The surface this binder covers belongs to a bacterial kynurenine formamidase. It is a mixed patch, with small and greasy side chains in the middle and acidic residues towards the edges. The binder is a nanobody, a single antibody domain that makes most of its contacts through three loops, CDR1, CDR2 and CDR3. Everything below, shapes and verdicts alike, is computed from predicted structures of the two proteins together and not measured at the bench.

Target, kynurenine formamidase: MIKDISLSVSPEMIVWPNDPLVKIEQKISIKDGAPCNVSNLEMGVHTGTHIDAPFHFIDDGKKIEELNLDTLIGLCYVVAIESENYIKKEHLSKIDFNKYKRILFKTKNSLFYAEAKFNEKFISLSLEATNFLIENKVELIGIDYLSVEGFNSDGTVHREILKNNLVILEGINLIEIEEGEYELICLPLKLVGTDGSPARAILRNI

Starting nanobody: DVQLVESGGGLVQPGGSLRLSCAASESTLSIYLIAWYRQGPGEQRELVAVIFIDGKTGYADSVKGRFTISRDNAKNMVYLLMSNLRPEDTAVYYCNRRRREPWGQGTQVTVSS

Predicted starting complex, target first:
């Protein structure tokens, strides 16, 4: 069974403040007498379900097309977090890091996609939790909002993750996903020279 | 400009069921995230249930397991099936596109013995 954990991309979707808005425009249409439908898409590379490349926070870091694809496909653990603000180190104690190198955080954030505007108080990683994941050799971190890092933070969480060559998957919707083991597939577009890319993220039962 | 009209409320005893309906004025309901909200006496509006564009559903903890949101694209309707109703479910219920103004009139649900 394939479970699609991607956000729908639409002009009404929430984006990070001051990021590019989504525009979808049908340029020609069968309804108007054309032989086919063709649409134009304009969006940011950190919009919706997306992957961050090291270049996002590290100016000489790898770009999105340089990511190791082996990290983007494989065994993962979806961990349910009962918190109102931060994913803390103590929330991570139940994870078997000998087995799982890709960790997806299911929080109350998945419901925040139903709000009219960006929720500045979304649940994010604490620095302590971030360092713990790095120490345990995690290779991919995913979260069910637009950032792993708090809105008013200084970028330290992203920089620590990305300088240690972990992959960041943001903007997933885990509302129908139970805690447990899955196979993750989250391939970005092969964009040349960018700091991130939209991706279609899916889970398969093992 | 899509207008949403709520209906199906009423007086019901504890343990009873109701189905609320959300009718759209345009046949475009399938391209929007639609949610049900409720407002009890002296309370702020709270999210009850959501149905996403792709059909995924989510529920507030207080109603999980008792309420079901669904969509019928052919009829351009969204429904909230409420089962095992409790007095604390008493509220005016609204359907909306992600808390956008203007709100409809809502539909009153009263749960009392």
């Amino acid at each position: 069974m394939i479970k699609d954990i991607s956000l729908s991309v639409s002009p009404e979707m929430i984006v990070w403040p001051n990021d590019p808005l989504v525009k979808i425009e049908q340029k020609i249409s069968i309804k108007d007498g054309a032989p086919c439908n063709v649409s134009n898409l304009e969006m940011g590379v950190h919009t919706g379900t997306h992957i961050d490349a090291p270049f996002h926070f590290i100016d000489d870091g790898k770009k999105i097309e340089e990511l190791n694809l082996d990290t983007l496909i494989g065994l993962c653990y979806v961990v349910a977090i009962e918190s109102e603000n931060y994913i803390k180190k103590e929330h991570l104690s139940k994870i078997d890091f000998n087995k799982y190198k890709r960790i997806l955080f299911k929080t109350k954030n998945s419901l925040f996609y139903a709000e009219a505007k960006f929720n500045e108080k979304f649940i994010s990683l604490s620095l302590e939790a971030t360092n713990f994941l790095i120490e345990n050799k995690v290779e991919l971190i995913g979260i069910d909002y637009l950032s792993v890092e708090g809105f008013n933070s200084d970028g330290t969480v992203h920089r620590e993750i990305l300088k240690n060559n972990l992959v960041i998957l943001e903007g997933i919707n885990l509302i129908e996903i139970e805690e447990g083991e899955y196979e993750l597939i989250c391939l970005p577009l092969k964009l040349v020279g960018t700091d991130g890319s939209p991706a279609r993220a899916i889970l398969r039962n093992i | 400009d899509v207008q949403l009209v709520e209906s199906g409320g009423g007086l019901v005893q504890p343990g009873g069921s109701l189905r609320l309906s959300c009718a759209a004025s345009e046949s475009t309901l399938s391209i929007y995230l639609i949610a049900w909200y409720r407002q009890g006496p002296g309370e702020q509006r709270e999210l009850v249930a959501v149905i996403f564009i792709d059909g995924k559903t989510g529920y507030a903890d207080s109603v999980k397991g008792r309420f079901t949101i669904s969509r019928d694209n052919a009829k351009n309707m969204v429904y909230l099936l409420m089962s095992n109703l409790r007095p604390e479910d008493t509220a005016v219920y609204y359907c909306n596109r992600r808390r956008r103004e203007p709100w409809g009139q809502g539909t009153q649900v009263t749960v009392s013995s």

Residues are numbered sequentially along each chain, not by an antibody scheme. On the target, L111, Y113, A114 and I175 form the greasy middle, with D4, S8, E12, E115, A116 and E176 around them. In the starting nanobody, L33 (CDR1) and V50 (CDR2) pack on A114, and F52 (CDR2) lies on Y113 and I175. K56 (CDR2) bonds to the backbone of D4. In CDR3, R97 and R100 form salt bridges with E12, while R98 reaches the backbone of E12, E115 and A116.

## Variant 1: V50N, R97H, R98P

Three mutations arrive together. V50 packs on the target's A114, R97 pairs with E12, and R98 bonds to the backbone of E12, E115 and A116. Suppose all three were present. Would this binder become a poorer binder of the target?

Yes, a far poorer one, by prediction, so the working design stays as it is. The model finds no placement it trusts, leaving no new contacts to read. One likely factor is that proline has no charge or polar side chain to replace what R98 offers, but the three mutations cannot be separated.

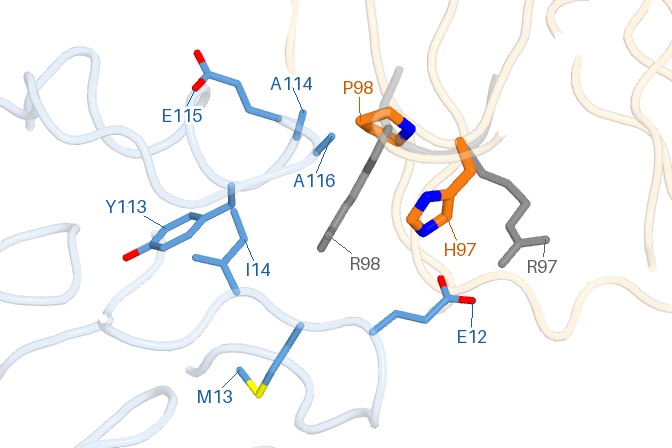
R97H and R98P laid onto the earlier design's pose, near the target's E12, E115 and A116, with the old side chains gray, the new ones orange and the target's residues blue. These views use one predicted model apiece and draw its polar contacts as dashes; the text counts only contacts that most of the models share.

## Variant 2: R98Q

Here R98 changes alone, to a side chain that is polar but uncharged. Does the R98Q variant weaken or strengthen the association of the binder with the target?

It does neither, by prediction, and the working design is kept. Q98 bonds to the backbone of the target's Y113 and E115 and still packs on A114, E115 and A116. Elsewhere, the binder's D61 gains a salt bridge with K108, while R100 loses its own with E12. Glutamine can probably stand in because it, too, can hydrogen-bond to backbone.

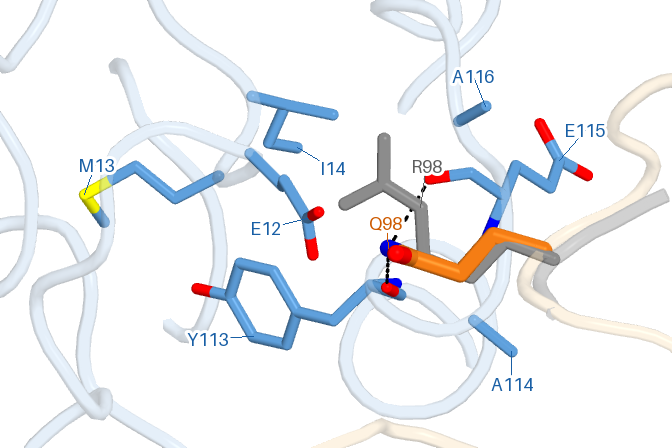
R98Q beside the target's Y113, A114, E115 and A116.

## Variant 3: R99G

R99, also in CDR3, only grazes the target's A116. Is R99G likely to make the binder stickier toward the target?

Yes, likely stickier, and R99G joins the working design. G99 makes only glancing contact with A114 and A116, and R100's salt bridge with E12 disappears. The listed contacts don't explain the gain; all they show is that R99 had little to lose.

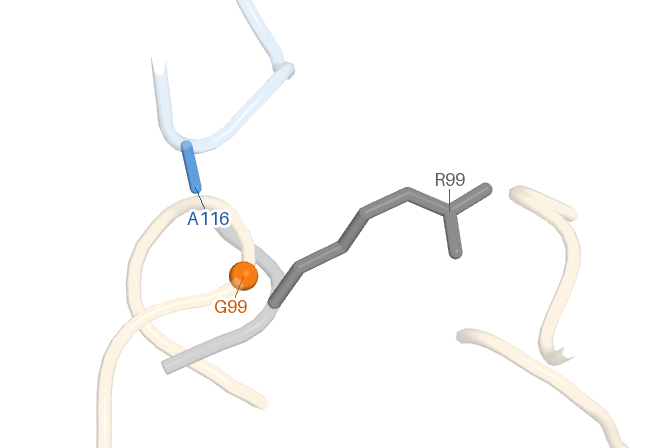
R99G beside the target's A116.

## Variant 4: K56H, R98M

K56 bonds to the backbone of the target's D4 and packs on I175 and E176. R98 has its backbone bonds and now also touches I14. Suppose K56H and R98M were present. Would this binder become a better binder of the target?

No, a far poorer one is predicted, and the working design is unchanged. No reliable pose emerges. Methionine is greasy and cannot replace the arginine's hydrogen bonds, which may matter here, though K56H could share the blame.

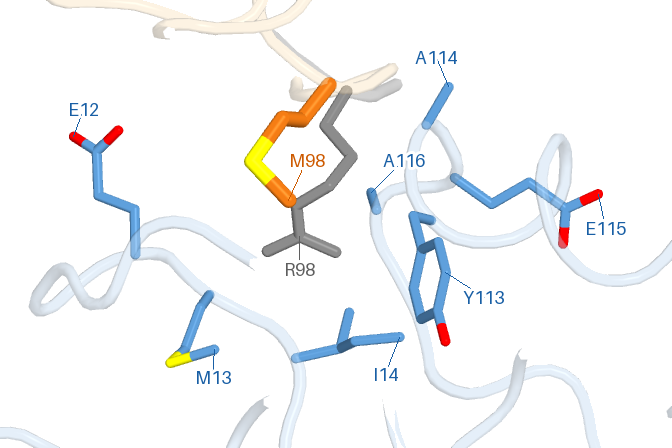
R98M near the target's E12, I14, E115 and A116.

## Variant 5: R98L

The same CDR3 arginine now changes by itself, to leucine. Does the R98L variant weaken or strengthen the association of the binder with the target?

It weakens it greatly, by prediction, so R98 remains. Again the model commits to no pose. With nothing else altered, the fault lies with this swap, probably because leucine fills space but offers no polar group to the exposed backbone of E12, E115 and A116.

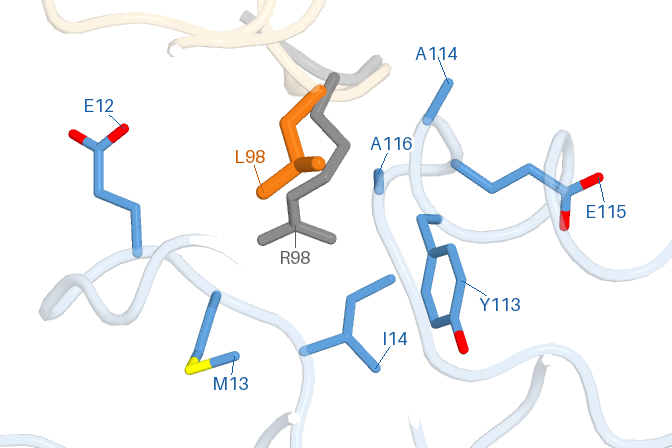
R98L near the target's E12, I14, E115 and A116.

## Variant 6: F52R, D54G, R98T

F52 lies on the target's Y113 and I175, D54 (CDR2) just brushes S6 and S8, and R98 holds the backbone as before. Are these three mutations likely to make the binder stickier toward the target?

No, likely much less sticky, and none is carried forward. The predicted complex is too uncertain to show new contacts. Putting a charged arginine where an aromatic ring met a greasy surface is a plausible cause, but the trio can't be untangled.

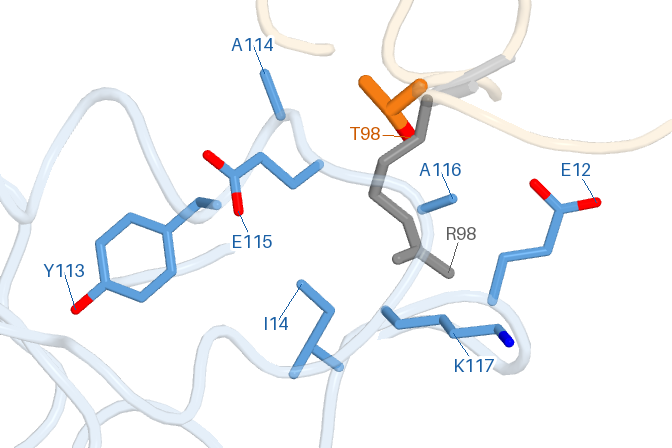
R98T laid onto the earlier design's pose, near the target's E12, E115 and A116.

## Variant 7: I53D, T57I

Both residues sit in CDR2. I53 packs on the target's S8, and T57 bonds to E176 through its own backbone. Suppose I53D and T57I were present. Would this binder become a poorer binder of the target?

No, a better one, by prediction, and both mutations enter the working design. D53 now hydrogen-bonds to S8, and I57 keeps the backbone bond to E176. Y32 gains contacts with S8, S10 and M13, while R98 loses its packing on E115 and A116. An acid suits a polar serine better than isoleucine does, which may help, though the pair was not split.

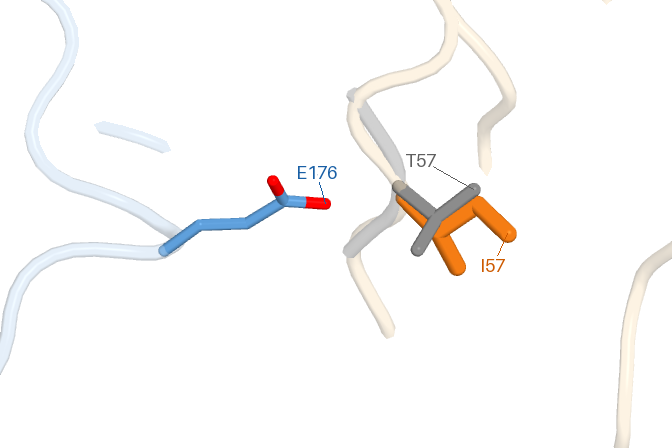
T57I beside the target's E176.

## Variant 8: D53I, R98A, G99R

Two of these mutations restore starting residues: D53, bonded to S8, returns to isoleucine, and G99, which grazes A116, returns to arginine. R98, with its backbone bonds to E12, E115 and A116, becomes alanine. Does this variant weaken or strengthen the association of the binder with the target?

It weakens it greatly, by prediction, and the working design stands. I53 packs on S8 without the hydrogen bond, R99 packs on E115, and A98 touches E115 and A116. Alanine's short side chain cannot make R98's bonds, a likely loss among three possible ones.

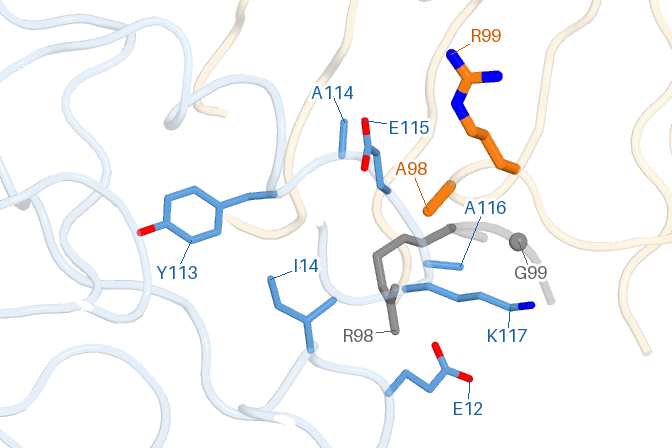
R98A and G99R near the target's E12, E115 and A116.

## Variant 9: L33I, I57T, R98Q

L33 packs on the target's A114, I57 bonds to E176 through its backbone, and R98 bonds to the backbone of E12, E115 and A116. Is this combination likely to make the binder stickier toward the target?

Yes, likely stickier, and all three mutations are carried forward. I33 still packs on A114 and T57 keeps the bond to E176. Q98 packs on A114, E115 and A116. Y37, a framework residue, gains a hydrogen bond to E115, and F52 now reaches A114, while Y32 loses its contacts with S8, S10 and E12. The gain belongs to the set, since no single mutation is isolated.

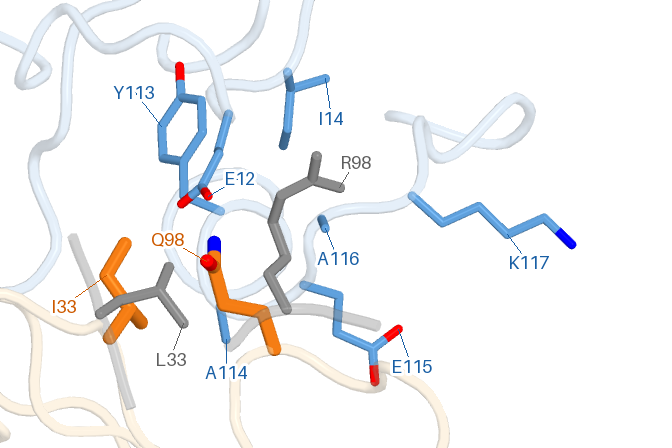
L33I and R98Q near the target's A114, E115 and A116.

## Variant 10: I33F, V50A

I33 and V50 both pack on the target's A114. One becomes larger, the other smaller. Suppose both mutations were present. Would this binder become a better binder of the target?

No, a poorer one is predicted, and neither mutation is kept. F33 spreads over Y113 and A114, but A50 barely meets L111 and A114, and L47 loses A114. The smaller residue at 50 probably leaves the greasy patch less well covered.

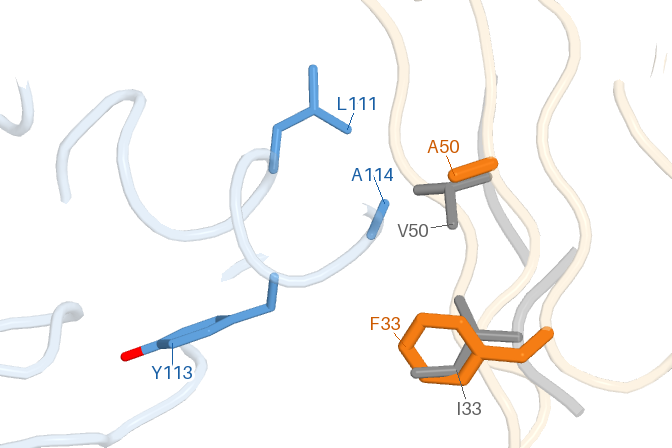
I33F and V50A near the target's L111, Y113 and A114.

## Variant 11: I33F, D53F, K56V

I33 packs on A114, D53 hydrogen-bonds to S8, and K56 bonds to the backbone of D4 while packing on I175 and E176. Does this variant weaken or strengthen the association of the binder with the target?

It weakens it greatly, by prediction, and the working design holds. No dependable pose survives. D53F and K56V both remove charged side chains from polar contacts, a likely but unseparated cause.

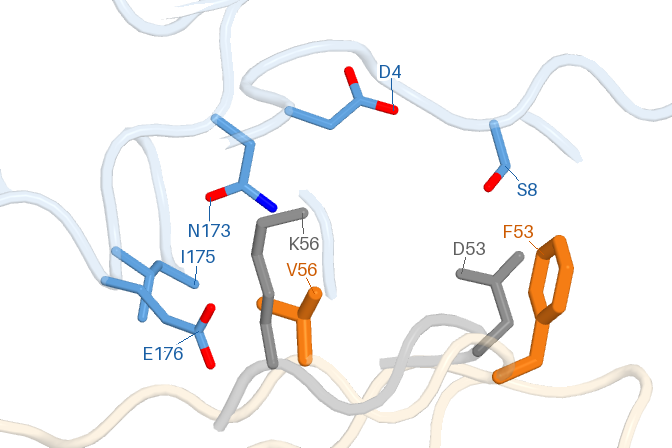
D53F and K56V near the target's D4, S8, I175 and E176.

## Variant 12: F52W, G58T, Y59L

All three residues lie in CDR2. F52 packs on the target's Y113 and A114, G58 grazes L111 and I175, and Y59 grazes L111. Are these mutations likely to make the binder stickier toward the target?

No, likely much less sticky, so all three are dropped. The model gives no pose worth reading. Tryptophan is aromatic like phenylalanine but bulkier, and threonine is bulkier than glycine, so crowding is a reasonable guess.

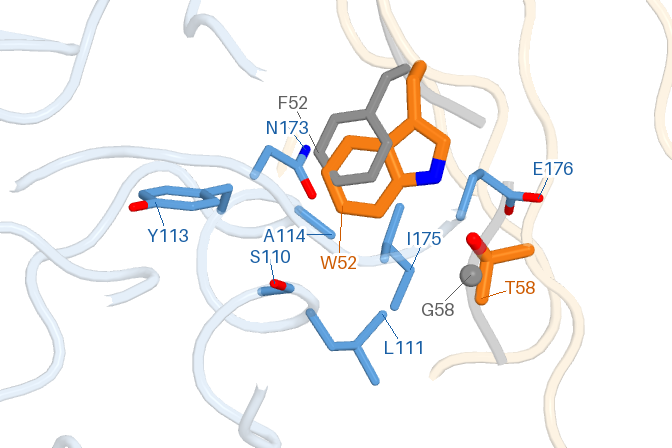
F52W and G58T near the target's L111, Y113, A114 and I175.

## Variant 13: F52Q, T57H

F52 again covers Y113 and A114, and T57 holds E176 through its backbone. Suppose F52Q and T57H were present. Would this binder become a poorer binder of the target?

Yes, a far poorer one, by prediction, and the working design keeps F52 and T57. The pose is again unresolved. Glutamine is polar and a poor match for a greasy surface, although T57H may contribute.

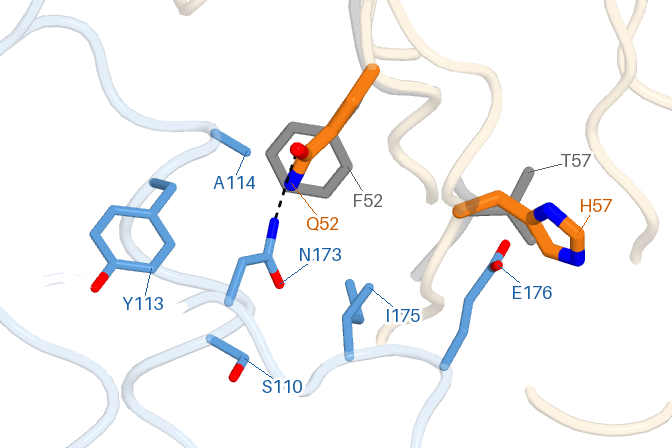
F52Q and T57H near the target's Y113, A114, I175 and E176.

## Variant 14: F52L, Y59N

F52 now gives way to another greasy residue, while Y59, which just grazes L111, becomes asparagine. Does this variant weaken or strengthen the association of the binder with the target?

It weakens it greatly, by prediction, and nothing is carried forward. L52 packs on I175 but no longer on Y113 or A114, and N59 touches L111 as lightly as Y59 did. Losing the aromatic ring at 52 is the likelier cause, though not a proven one.

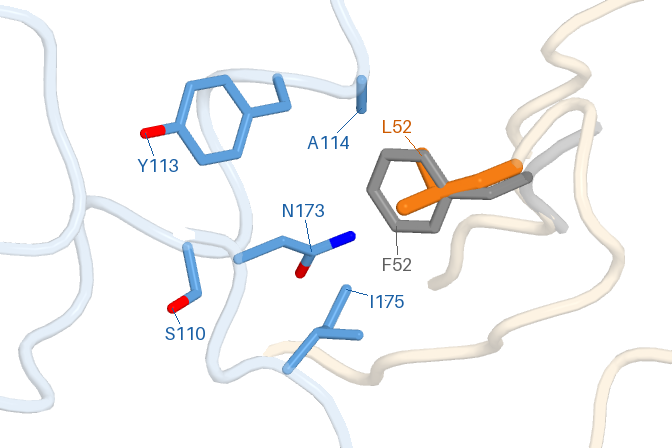
F52L near the target's Y113, A114 and I175.

## Variant 15: I33Y

I33, in CDR1, packs on the target's A114 and here changes alone. Is I33Y likely to make the binder stickier toward the target?

No, likely much less sticky, so I33 stays. Y33 packs on Y113 instead of A114. Q98 gains a bond to the backbone of Y113, but Y37 loses E115 and F52 loses A114. The larger, more polar tyrosine probably disturbs its neighbors' fit.

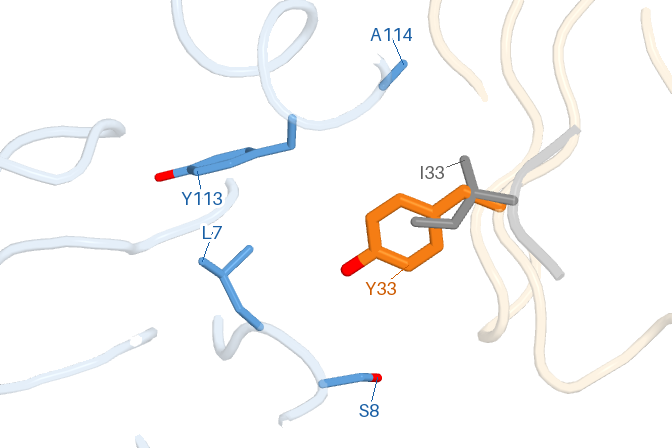
I33Y near the target's S8, Y113 and A114.

## Variant 16: V50F, G58A

V50 packs on A114, and G58 grazes L111 and I175. Both mutations add bulk. Suppose they were present. Would this binder become a better binder of the target?

No, a far poorer one is predicted, and the working design is untouched. F50 packs on L111, A114 and I175, and A58 packs on I175. Yet Y37 loses E115 and L47 loses L111. Added bulk may win local contacts at its neighbors' expense.

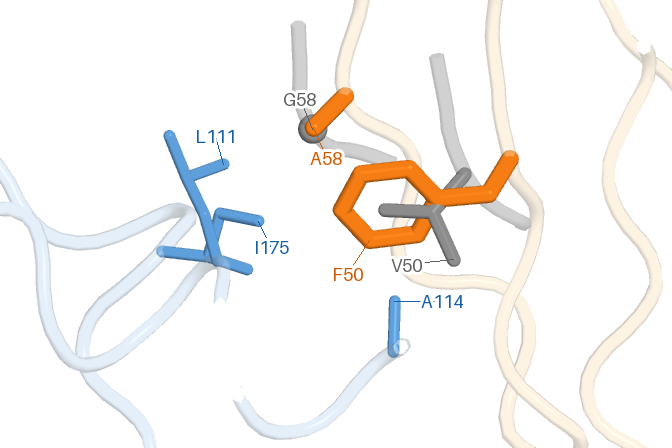
V50F and G58A near the target's L111, A114 and I175.

## Variant 17: G58A, Q98R

G58 grazes L111 and I175, while Q98 packs on A114, E115 and A116. The second mutation brings back the original arginine. Does this variant weaken or strengthen the association of the binder with the target?

It weakens it greatly, by prediction, and both mutations are rejected. R98 bonds to the backbone of E12 and A58 packs on I175, but Y37 again loses E115 and L47 loses L111. Arginine served at 98 in earlier working designs, so G58A is a suspect, though it is never tested alone.

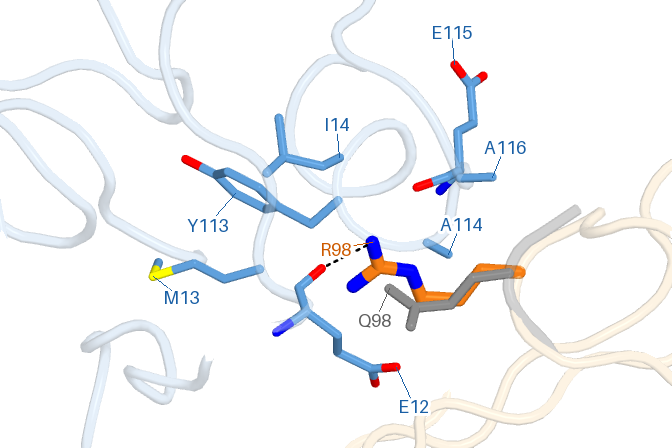
Q98R near the target's E12, A114, E115 and A116.

## What this target wants from a binder

The best design overall is the one adopted with variant 9. It differs from the start by L33I, I53D, R98Q and R99G, and is predicted to bind far better, with moderate confidence in its interface.

Final nanobody: DVQLVESGGGLVQPGGSLRLSCAASESTLSIYIIAWYRQGPGEQRELVAVIFDDGKTGYADSVKGRFTISRDNAKNMVYLLMSNLRPEDTAVYYCNRQGREPWGQGTQVTVSS

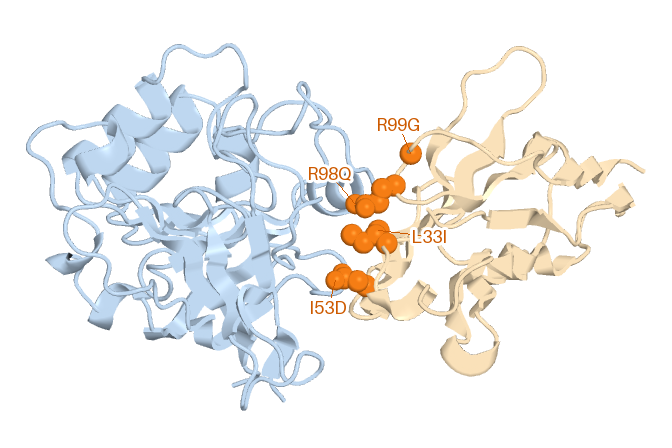
The whole final complex, with the target pale blue, the binder pale orange and the side chains that differ from the start shown as orange spheres.

For the greasy patch around Y113 and A114, the predictions favor phenylalanine at 52; arginine, tryptophan, glutamine and leucine all fail there, always in company. Position 33 accepts leucine or isoleucine, but tyrosine alone does harm, and phenylalanine appears only in losing variants. Valine at 50 looks well sized, since asparagine, alanine and phenylalanine each appear in variants that lose.

Position 98 needs a side chain that can hydrogen-bond and also pack. Arginine and glutamine both serve, leucine alone fails, and proline, methionine, threonine and alanine fail in combinations. At 99, glycine beats arginine when tested alone.

Around the polar rim, aspartate at 53 suits S8, lysine at 56 suits D4 and E176, and arginine at 97 suits E12. These rest on contacts and on mixed variants, so they are less certain. Position 57 holds E176 through its backbone and accepts threonine or isoleucine. Glycine at 58 is best left alone for now, as both alanine and threonine appear only in losing variants.

Above all, the predictions advise against trading polar side chains for greasy ones at the rim, or adding bulk in the middle merely to gain contacts.